Mutational analysis of a minibinder against Modifier of suppressor tRNAs

The target is the protein Modifier of suppressor tRNAs, or possibly one domain of it, with this sequence: MRIPKEFFLDVMFTDKLSVVEKSHEEHLCYTTSLYVFEGNTRIAILEREITDKGTNWFLKEGIYEQLKAML

Its site spans a helix, several strands and adjoining loops. The helix presents hydrophobic Leu9 and Phe13 among charged Lys5, Glu6 and Asp10, with Asp15 in the following loop. The strands contribute acidic Glu21 and Glu25 along with Tyr30, Ile50, Thr51 and Thr55.

The starting binder is a helical protein of 75 residues: MKVSEKVRKKAGKQIKKLLKGIDLTNEEEYKVVEYMKKVRELEATSKSDEEFEEKFEVILKDFEKFIEKVKKRQQ

Its first helix and the loop after it lie against the target's helix, while its second helix mainly covers the strands. Each variant is made from, and compared with, the best design so far, called the parent. All structures and effects on binding described here are computed predictions, not laboratory measurements.

For the binder mutations glutamate 29 to aspartate and tyrosine 30 to asparagine, the prediction is that binding is sharply down. In the parent's second helix, Glu29 forms a salt bridge with target Lys5 and rests on Ile50 and Thr55, while Tyr30 lies against the target's Tyr30 and Ile50. The variant cannot be placed reliably. Shorter side chains may fail to reach these partners, although the two effects cannot be separated.

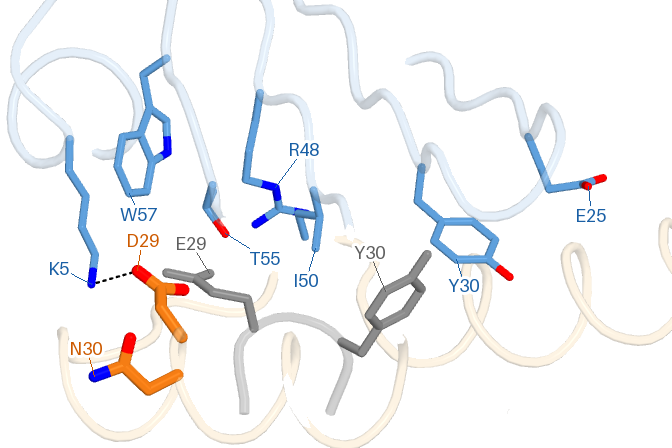
Glutamate 29 to aspartate and tyrosine 30 to asparagine, with old side chains in gray, new ones in orange and target residues, including Lys5, Tyr30 and Ile50, in blue. In every panel, a dashed line is a polar contact in that particular model; the discussion ignores those that don't recur across predictions.

The predicted affinity of the glutamate 29 to glutamine variant comes out behind the parent's. Its position on the target is also uncertain. Glutamine keeps glutamate's length but lacks its charge, which suggests that the pairing with target Lys5 matters.

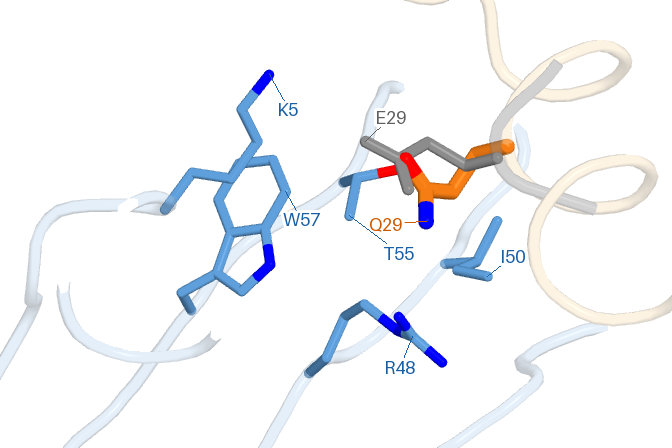
Glutamate 29 to glutamine, with target Lys5, Ile50 and Thr55.

Changing lysine 13 to glutamine in the first helix leaves the binder's modelled affinity about the same. Lys13 lies against target Asp15 and forms a salt bridge with it, whereas Gln13 only grazes target Phe13. That salt bridge appears dispensable, and the starting design remains the parent.

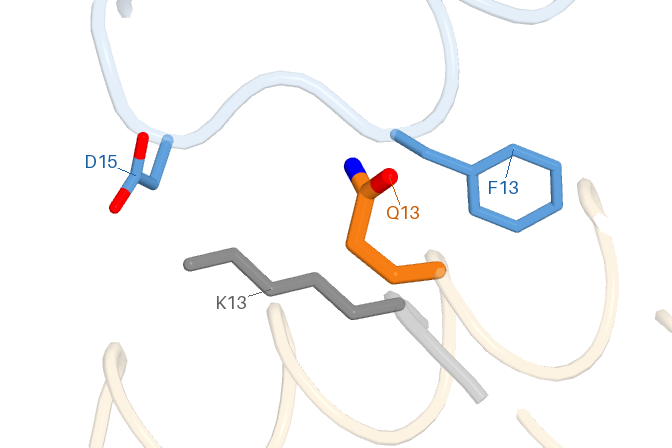
Lysine 13 to glutamine, with target Phe13 and Asp15.

With lysine 16 to tyrosine and tyrosine 30 to tryptophan, predicted binding is up. In the first helix, Tyr16 trades lysine's salt bridge to target Asp10 for a hydrogen bond, keeps the packing against Asp10 and Phe13, and extends it to Leu9. Trp30 still covers target Tyr30 and Ile50 and now reaches Thr51, hydrogen bonding to its backbone. Elsewhere, binder Lys37 gains a salt bridge with target Glu25, binder Ile22 loses its backbone hydrogen bond to target Lys5, and binder Glu29 leaves target Ile50 and Thr55. Both new residues combine a broad ring surface with a hydrogen bond donor, so either could explain the gain. Both are carried forward.

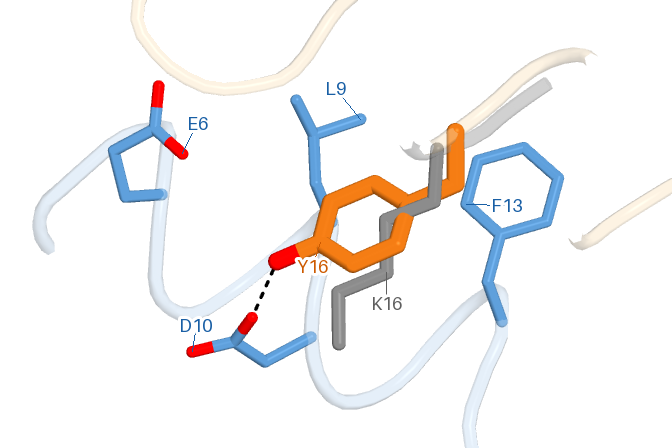
Lysine 16 to tyrosine, with target Leu9, Asp10 and Phe13.

Set against this parent, the lysine 37 to methionine variant falls behind in computed affinity. Methionine at this second-helix position preserves the packing against target Tyr30 but cannot pair with Glu25, so a nonpolar chain seems to do only part of lysine's job.

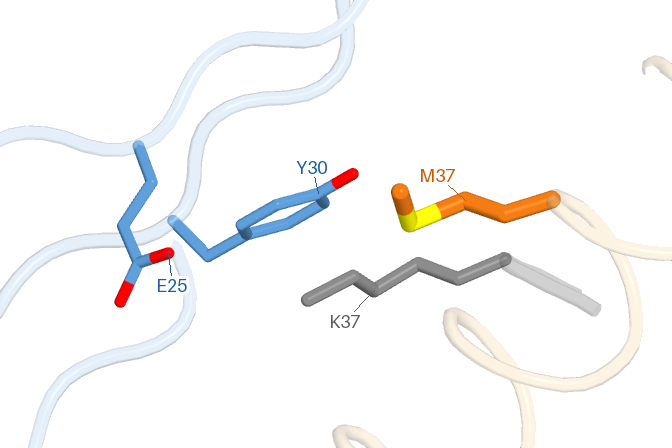
Lysine 37 to methionine, with target Glu25 and Tyr30.

Introducing glycine 12 to glutamate and lysine 37 to phenylalanine greatly lowers the expected affinity. No dependable arrangement of the complex emerges. Phenylalanine removes the charge facing target Glu25, and glutamate may crowd the first helix where Gly12 just brushes target Phe13. Either could be responsible.

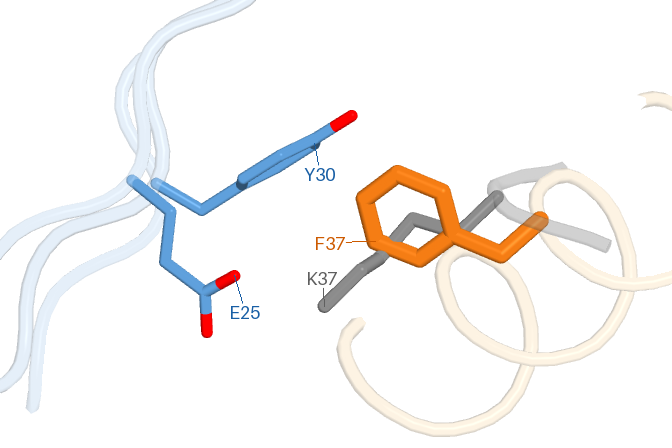
Lysine 37 to phenylalanine, with target Glu25 and Tyr30.

The prediction for lysine 37 to glycine is that binding is down. Glycine keeps neither the salt bridge with target Glu25 nor the contact with target Tyr30. Binder Asn26 also loses its hydrogen bond to the backbone of target Thr55, although binder Ile22 regains its bond to target Lys5. Every replacement of Lys37 lacks the positive charge, a plausible shared cause of the losses.

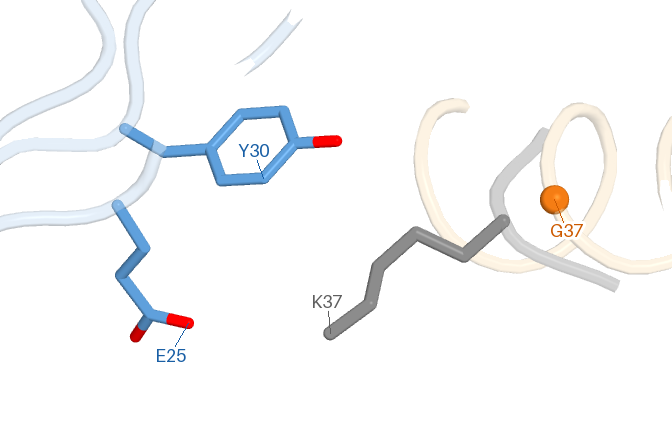
Lysine 37 to glycine, with target Glu25 and Tyr30.

The modelled affinity of the arginine 40 to glutamine variant trails the parent's. Arg40, further along the second helix, forms a salt bridge with target Glu21, while the shorter, neutral glutamine scarcely reaches target Glu21 and Tyr30. The bond from binder Ile22 to target Lys5 returns but apparently does not compensate.

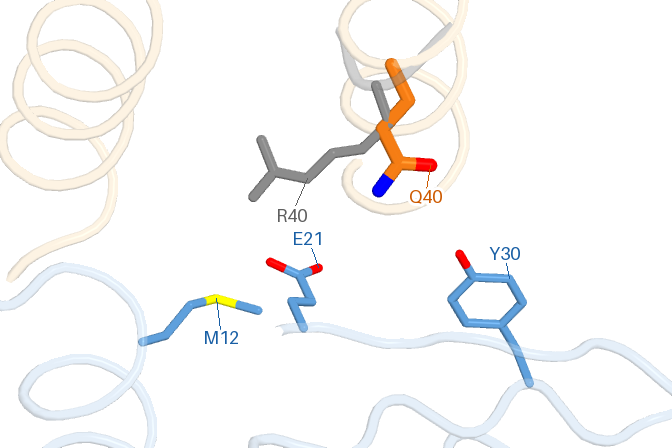
Arginine 40 to glutamine, with target Met12, Glu21 and Tyr30.

Mutating aspartate 23 to proline raises the binder's predicted affinity. Neither residue makes a lasting contact with the target, so the contacts do not explain the gain. Proline restricts the backbone and may steady the loop between the first two helices. This variant becomes the parent.

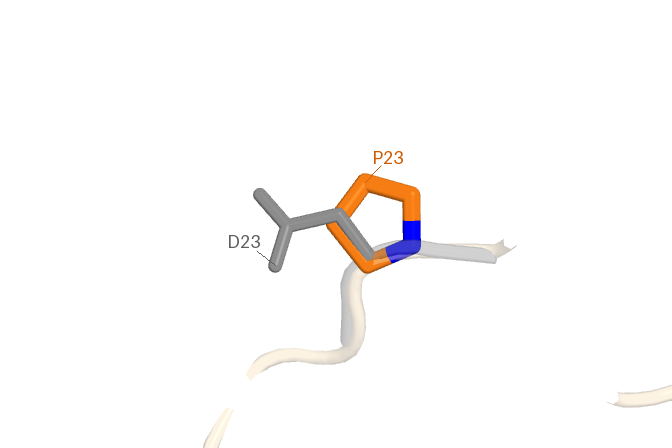
Aspartate 23 to proline, with no target residue near enough to be drawn.

For tyrosine 16 to phenylalanine together with lysine 20 to histidine, computed binding is far down. Phe16 stays against target Leu9 and Phe13 but loses the packing and hydrogen bond with Asp10. In the loop, His20 hydrogen bonds to target Glu6, which Lys20 only skims. Binder Lys9 loses a hydrogen bond to the backbone of target Thr14, and binder Ile15 comes off target Phe13. The new bond seems insufficient to offset these losses.

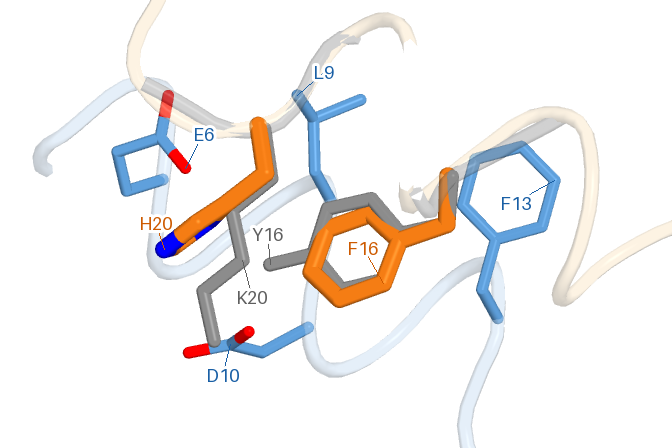
Tyrosine 16 to phenylalanine and lysine 20 to histidine, with target Glu6, Leu9, Asp10 and Phe13.

The variant combining asparagine 26 to serine with arginine 40 to asparagine comes out far behind the parent in predicted affinity. Asn26, early in the second helix, normally sits against target Gly54 and hydrogen bonds to the backbones of Thr51 and Thr55 and to the Thr55 side chain. Shortening it while removing Arg40's salt bridge to target Glu21 may loosen the helix at widely separated points, though the modelled complex is too uncertain to show this.

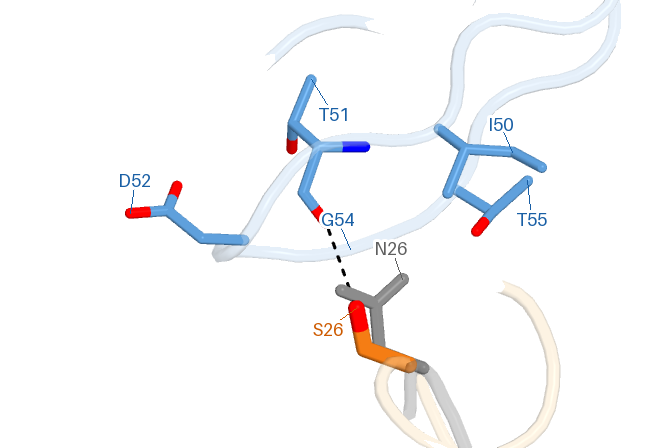
Asparagine 26 to serine, with target Thr51, Gly54 and Thr55.

Introducing tyrosine 16 to phenylalanine alone lowers the modelled affinity steeply. The ring still contacts target Leu9, Asp10 and Phe13, but the hydrogen bond to Asp10 disappears, as does that from binder Lys9 to target Thr14. Since only a hydroxyl is removed, its bond to Asp10 is probably central to the value of Tyr16.

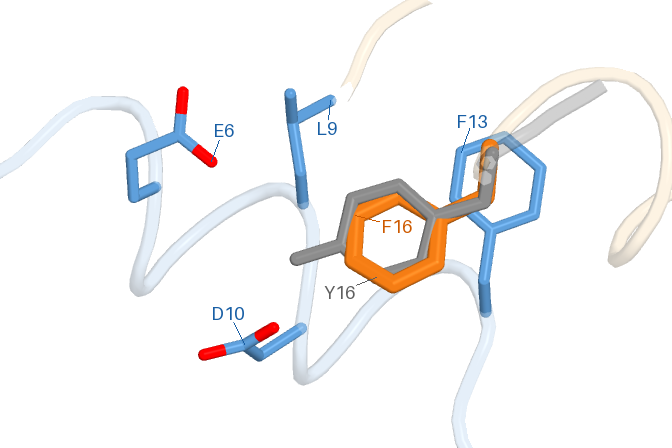
Tyrosine 16 to phenylalanine, with target Leu9, Asp10 and Phe13.

For lysine 13 to glutamine paired with leucine 24 to threonine, binding is expected to go up. Gln13 gives up the salt bridge with target Asp15 and hydrogen bonds to the backbone of target Phe13. In the loop, Thr24 hydrogen bonds to target Lys5, a charged residue that nonpolar Leu24 hardly meets. Binder Glu29 settles back onto target Thr55, while binder Lys9 loses its bond to target Thr14. The earlier neutral result for Gln13 hints that Thr24 contributes, but that test used another parent. Both mutations are kept.

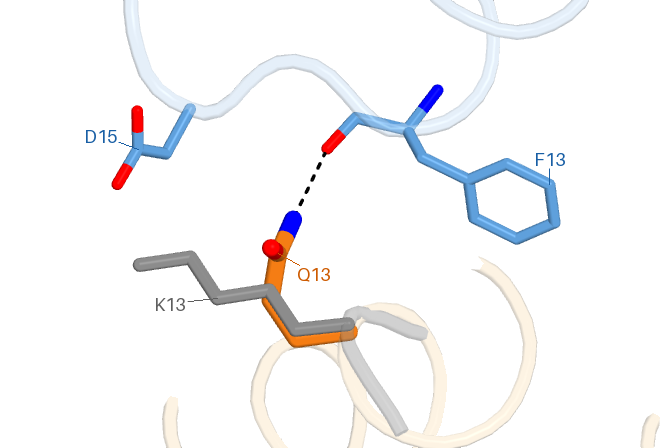
Lysine 13 to glutamine, with target Phe13 and Asp15.

The computed affinity of the variant with lysine 10 to arginine and valine 32 to isoleucine comes out ahead of the parent's. These positions, in the first and second helices, have no persistent target contact before or after, leaving the gain unexplained by the interface. An effect on the binder's own fold is possible. Both mutations pass into the parent.

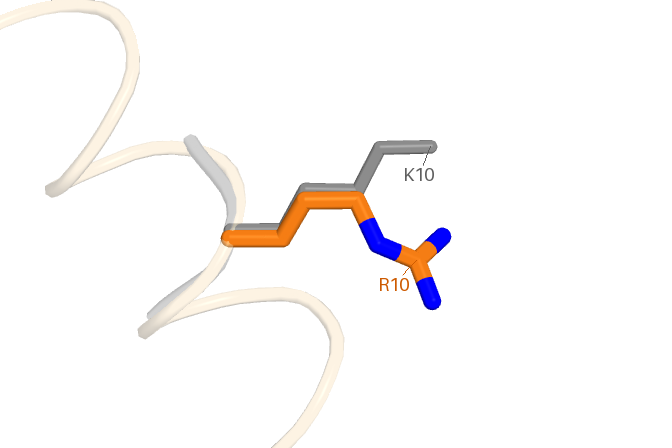
Lysine 10 to arginine, with no target residue close enough to show.

Introducing isoleucine 15 to valine and glutamine 74 to asparagine keeps the predicted affinity roughly level. Val15 rests against target Phe13 as Ile15 does, so a slightly smaller hydrophobic residue seems adequate. Position 74, in the third helix, makes no stable target contact in either form. Neither mutation is retained.

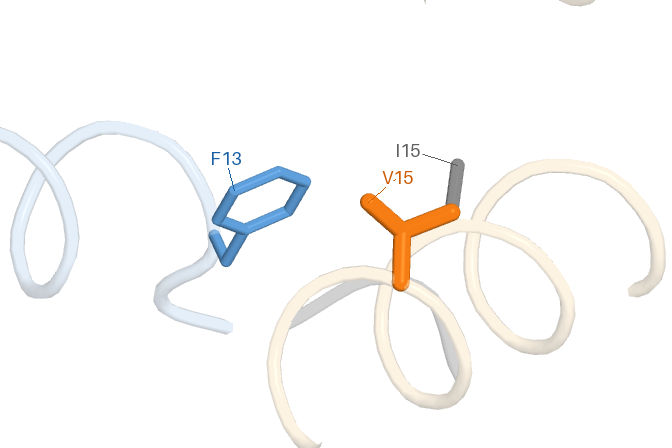
Isoleucine 15 to valine, with target Phe13.

With leucine 19 to tryptophan and tryptophan 30 to methionine, modelled binding is down by a wide margin. Trp19, in the first helix, keeps leucine's contacts with target Leu9 and Phe13. Trp30 in this parent spans target Leu28, Cys29, Tyr30, Ile50 and Thr51, whereas Met30 reaches only Ile50 and lacks the hydrogen bond to Thr51. Target Thr55 also loses its backbone bond with binder Asn26 and its packing with binder Glu29, though binder Lys9 regains its bond to target Thr14. Removing the broad ring at position 30 is a plausible cause, but the added bulk at 19 may also cost.

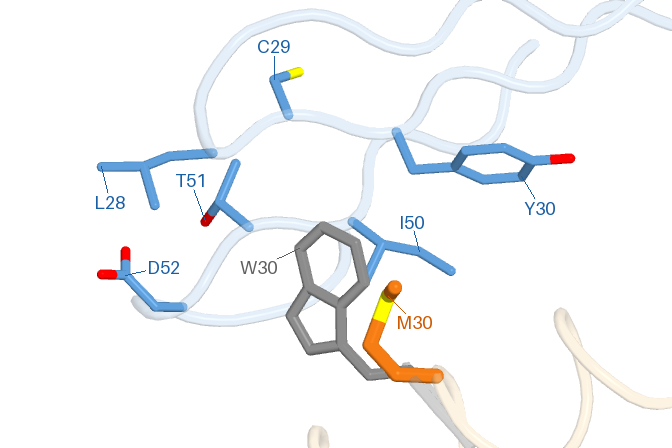
Tryptophan 30 to methionine, with target Leu28, Cys29, Tyr30, Ile50 and Thr51.

The variant bearing glycine 21 to serine and asparagine 26 to glutamine falls far short of the parent in expected affinity. Ser21 loses the backbone hydrogen bond that Gly21 makes to target Glu6. Gln26 keeps asparagine's partners, yet binder Leu19, Glu29 and Trp30 lose their packing against target Leu9, Thr55 and Leu28, respectively. The loop may need glycine's conformational freedom, or the longer amide may displace the binder.

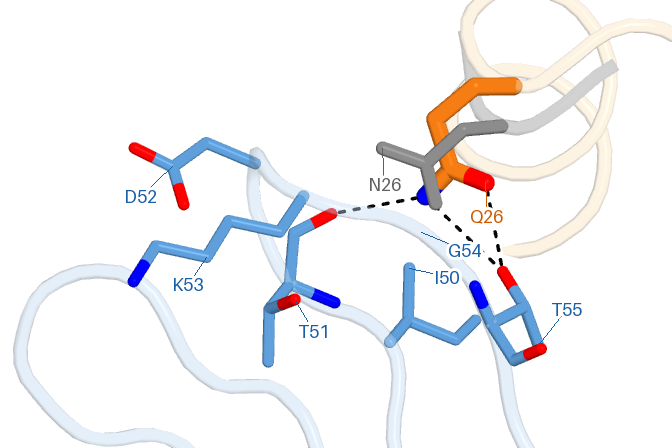
Asparagine 26 to glutamine, with target Thr51, Gly54 and Thr55.

Changing tyrosine 16 to methionine and glutamate 29 to valine strongly reduces the computed affinity. The binder finds no well-defined position. These nonpolar side chains cannot reproduce the hydrogen bond to target Asp10 or the salt bridge to target Lys5, both of which the single mutations suggest are important.

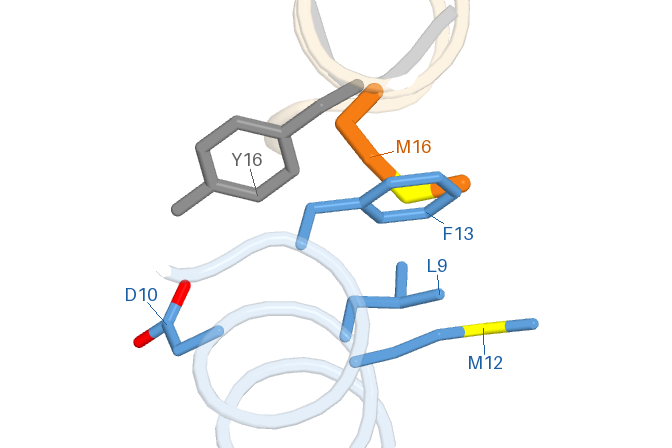
Tyrosine 16 to methionine, with the variant laid onto the earlier design's pose beside target Leu9, Asp10 and Phe13.

For glycine 12 to serine and asparagine 26 to lysine, the prediction is much weaker binding. Ser12 makes fuller contact with target Phe13. Lys26 stays against target Gly54 but exchanges the hydrogen bonds with Thr51 and Thr55 for a bond to the Asp52 backbone. Binder Glu29 gains a hydrogen bond to target Thr55 and contact with Trp57, while binder Leu19 leaves target Leu9 and binder Trp30 leaves target Leu28 and Cys29. Unlike an amide, lysine's amino group can only donate hydrogen bonds, which may suit this spot poorly, although Ser12 could share the blame.

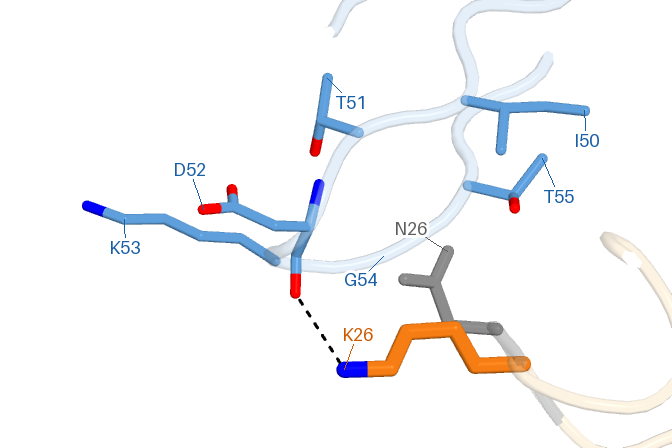
Asparagine 26 to lysine, with target Thr51, Asp52, Gly54 and Thr55.

The best design overall carries Arg10, Gln13, Tyr16, Pro23, Thr24, Trp30 and Ile32. Its interface is modelled with confidence, and it is predicted to bind far better than the starting binder. Its sequence is: MKVSEKVRKRAGQQIYKLLKGIPTTNEEEWKIVEYMKKVRELEATSKSDEEFEEKFEVILKDFEKFIEKVKKRQQ

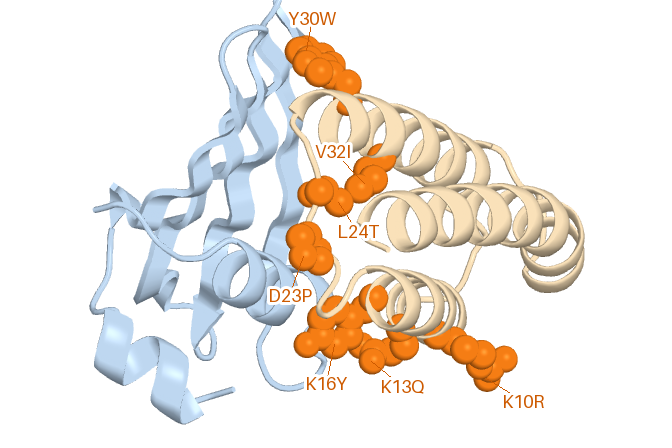
The whole final complex, with the target in pale blue, the binder in pale orange and side chains that differ from the start as orange spheres.

Against the target's helix, the predictions favor tyrosine at binder position 16, with a ring to cover target Leu9 and Phe13 and a hydroxyl for Asp10, supported by hydrophobic residues at binder positions 15 and 19. A salt bridge to target Asp15 appears unnecessary. The favored binder loop has Gly21 and Ile22 bonding through their backbones to target Glu6 and Lys5, proline at 23, and Thr24 as a polar partner for target Lys5.

Along the binder's second helix, the predictions favor complementary charges: Glu29 for target Lys5, Lys37 for target Glu25 and Arg40 for target Glu21. They also favor Asn26 for hydrogen bonding to target Thr51 and Thr55, and Trp30 for covering the surface around target Tyr30 and Ile50 alongside binder Val33, although positions 26 and 30 are varied only in paired mutations. The changes to avoid are neutralizing those charges and removing the Tyr16 hydroxyl and, less certainly, replacing Asn26, shrinking Trp30 or adding side chains at Gly12 and Gly21.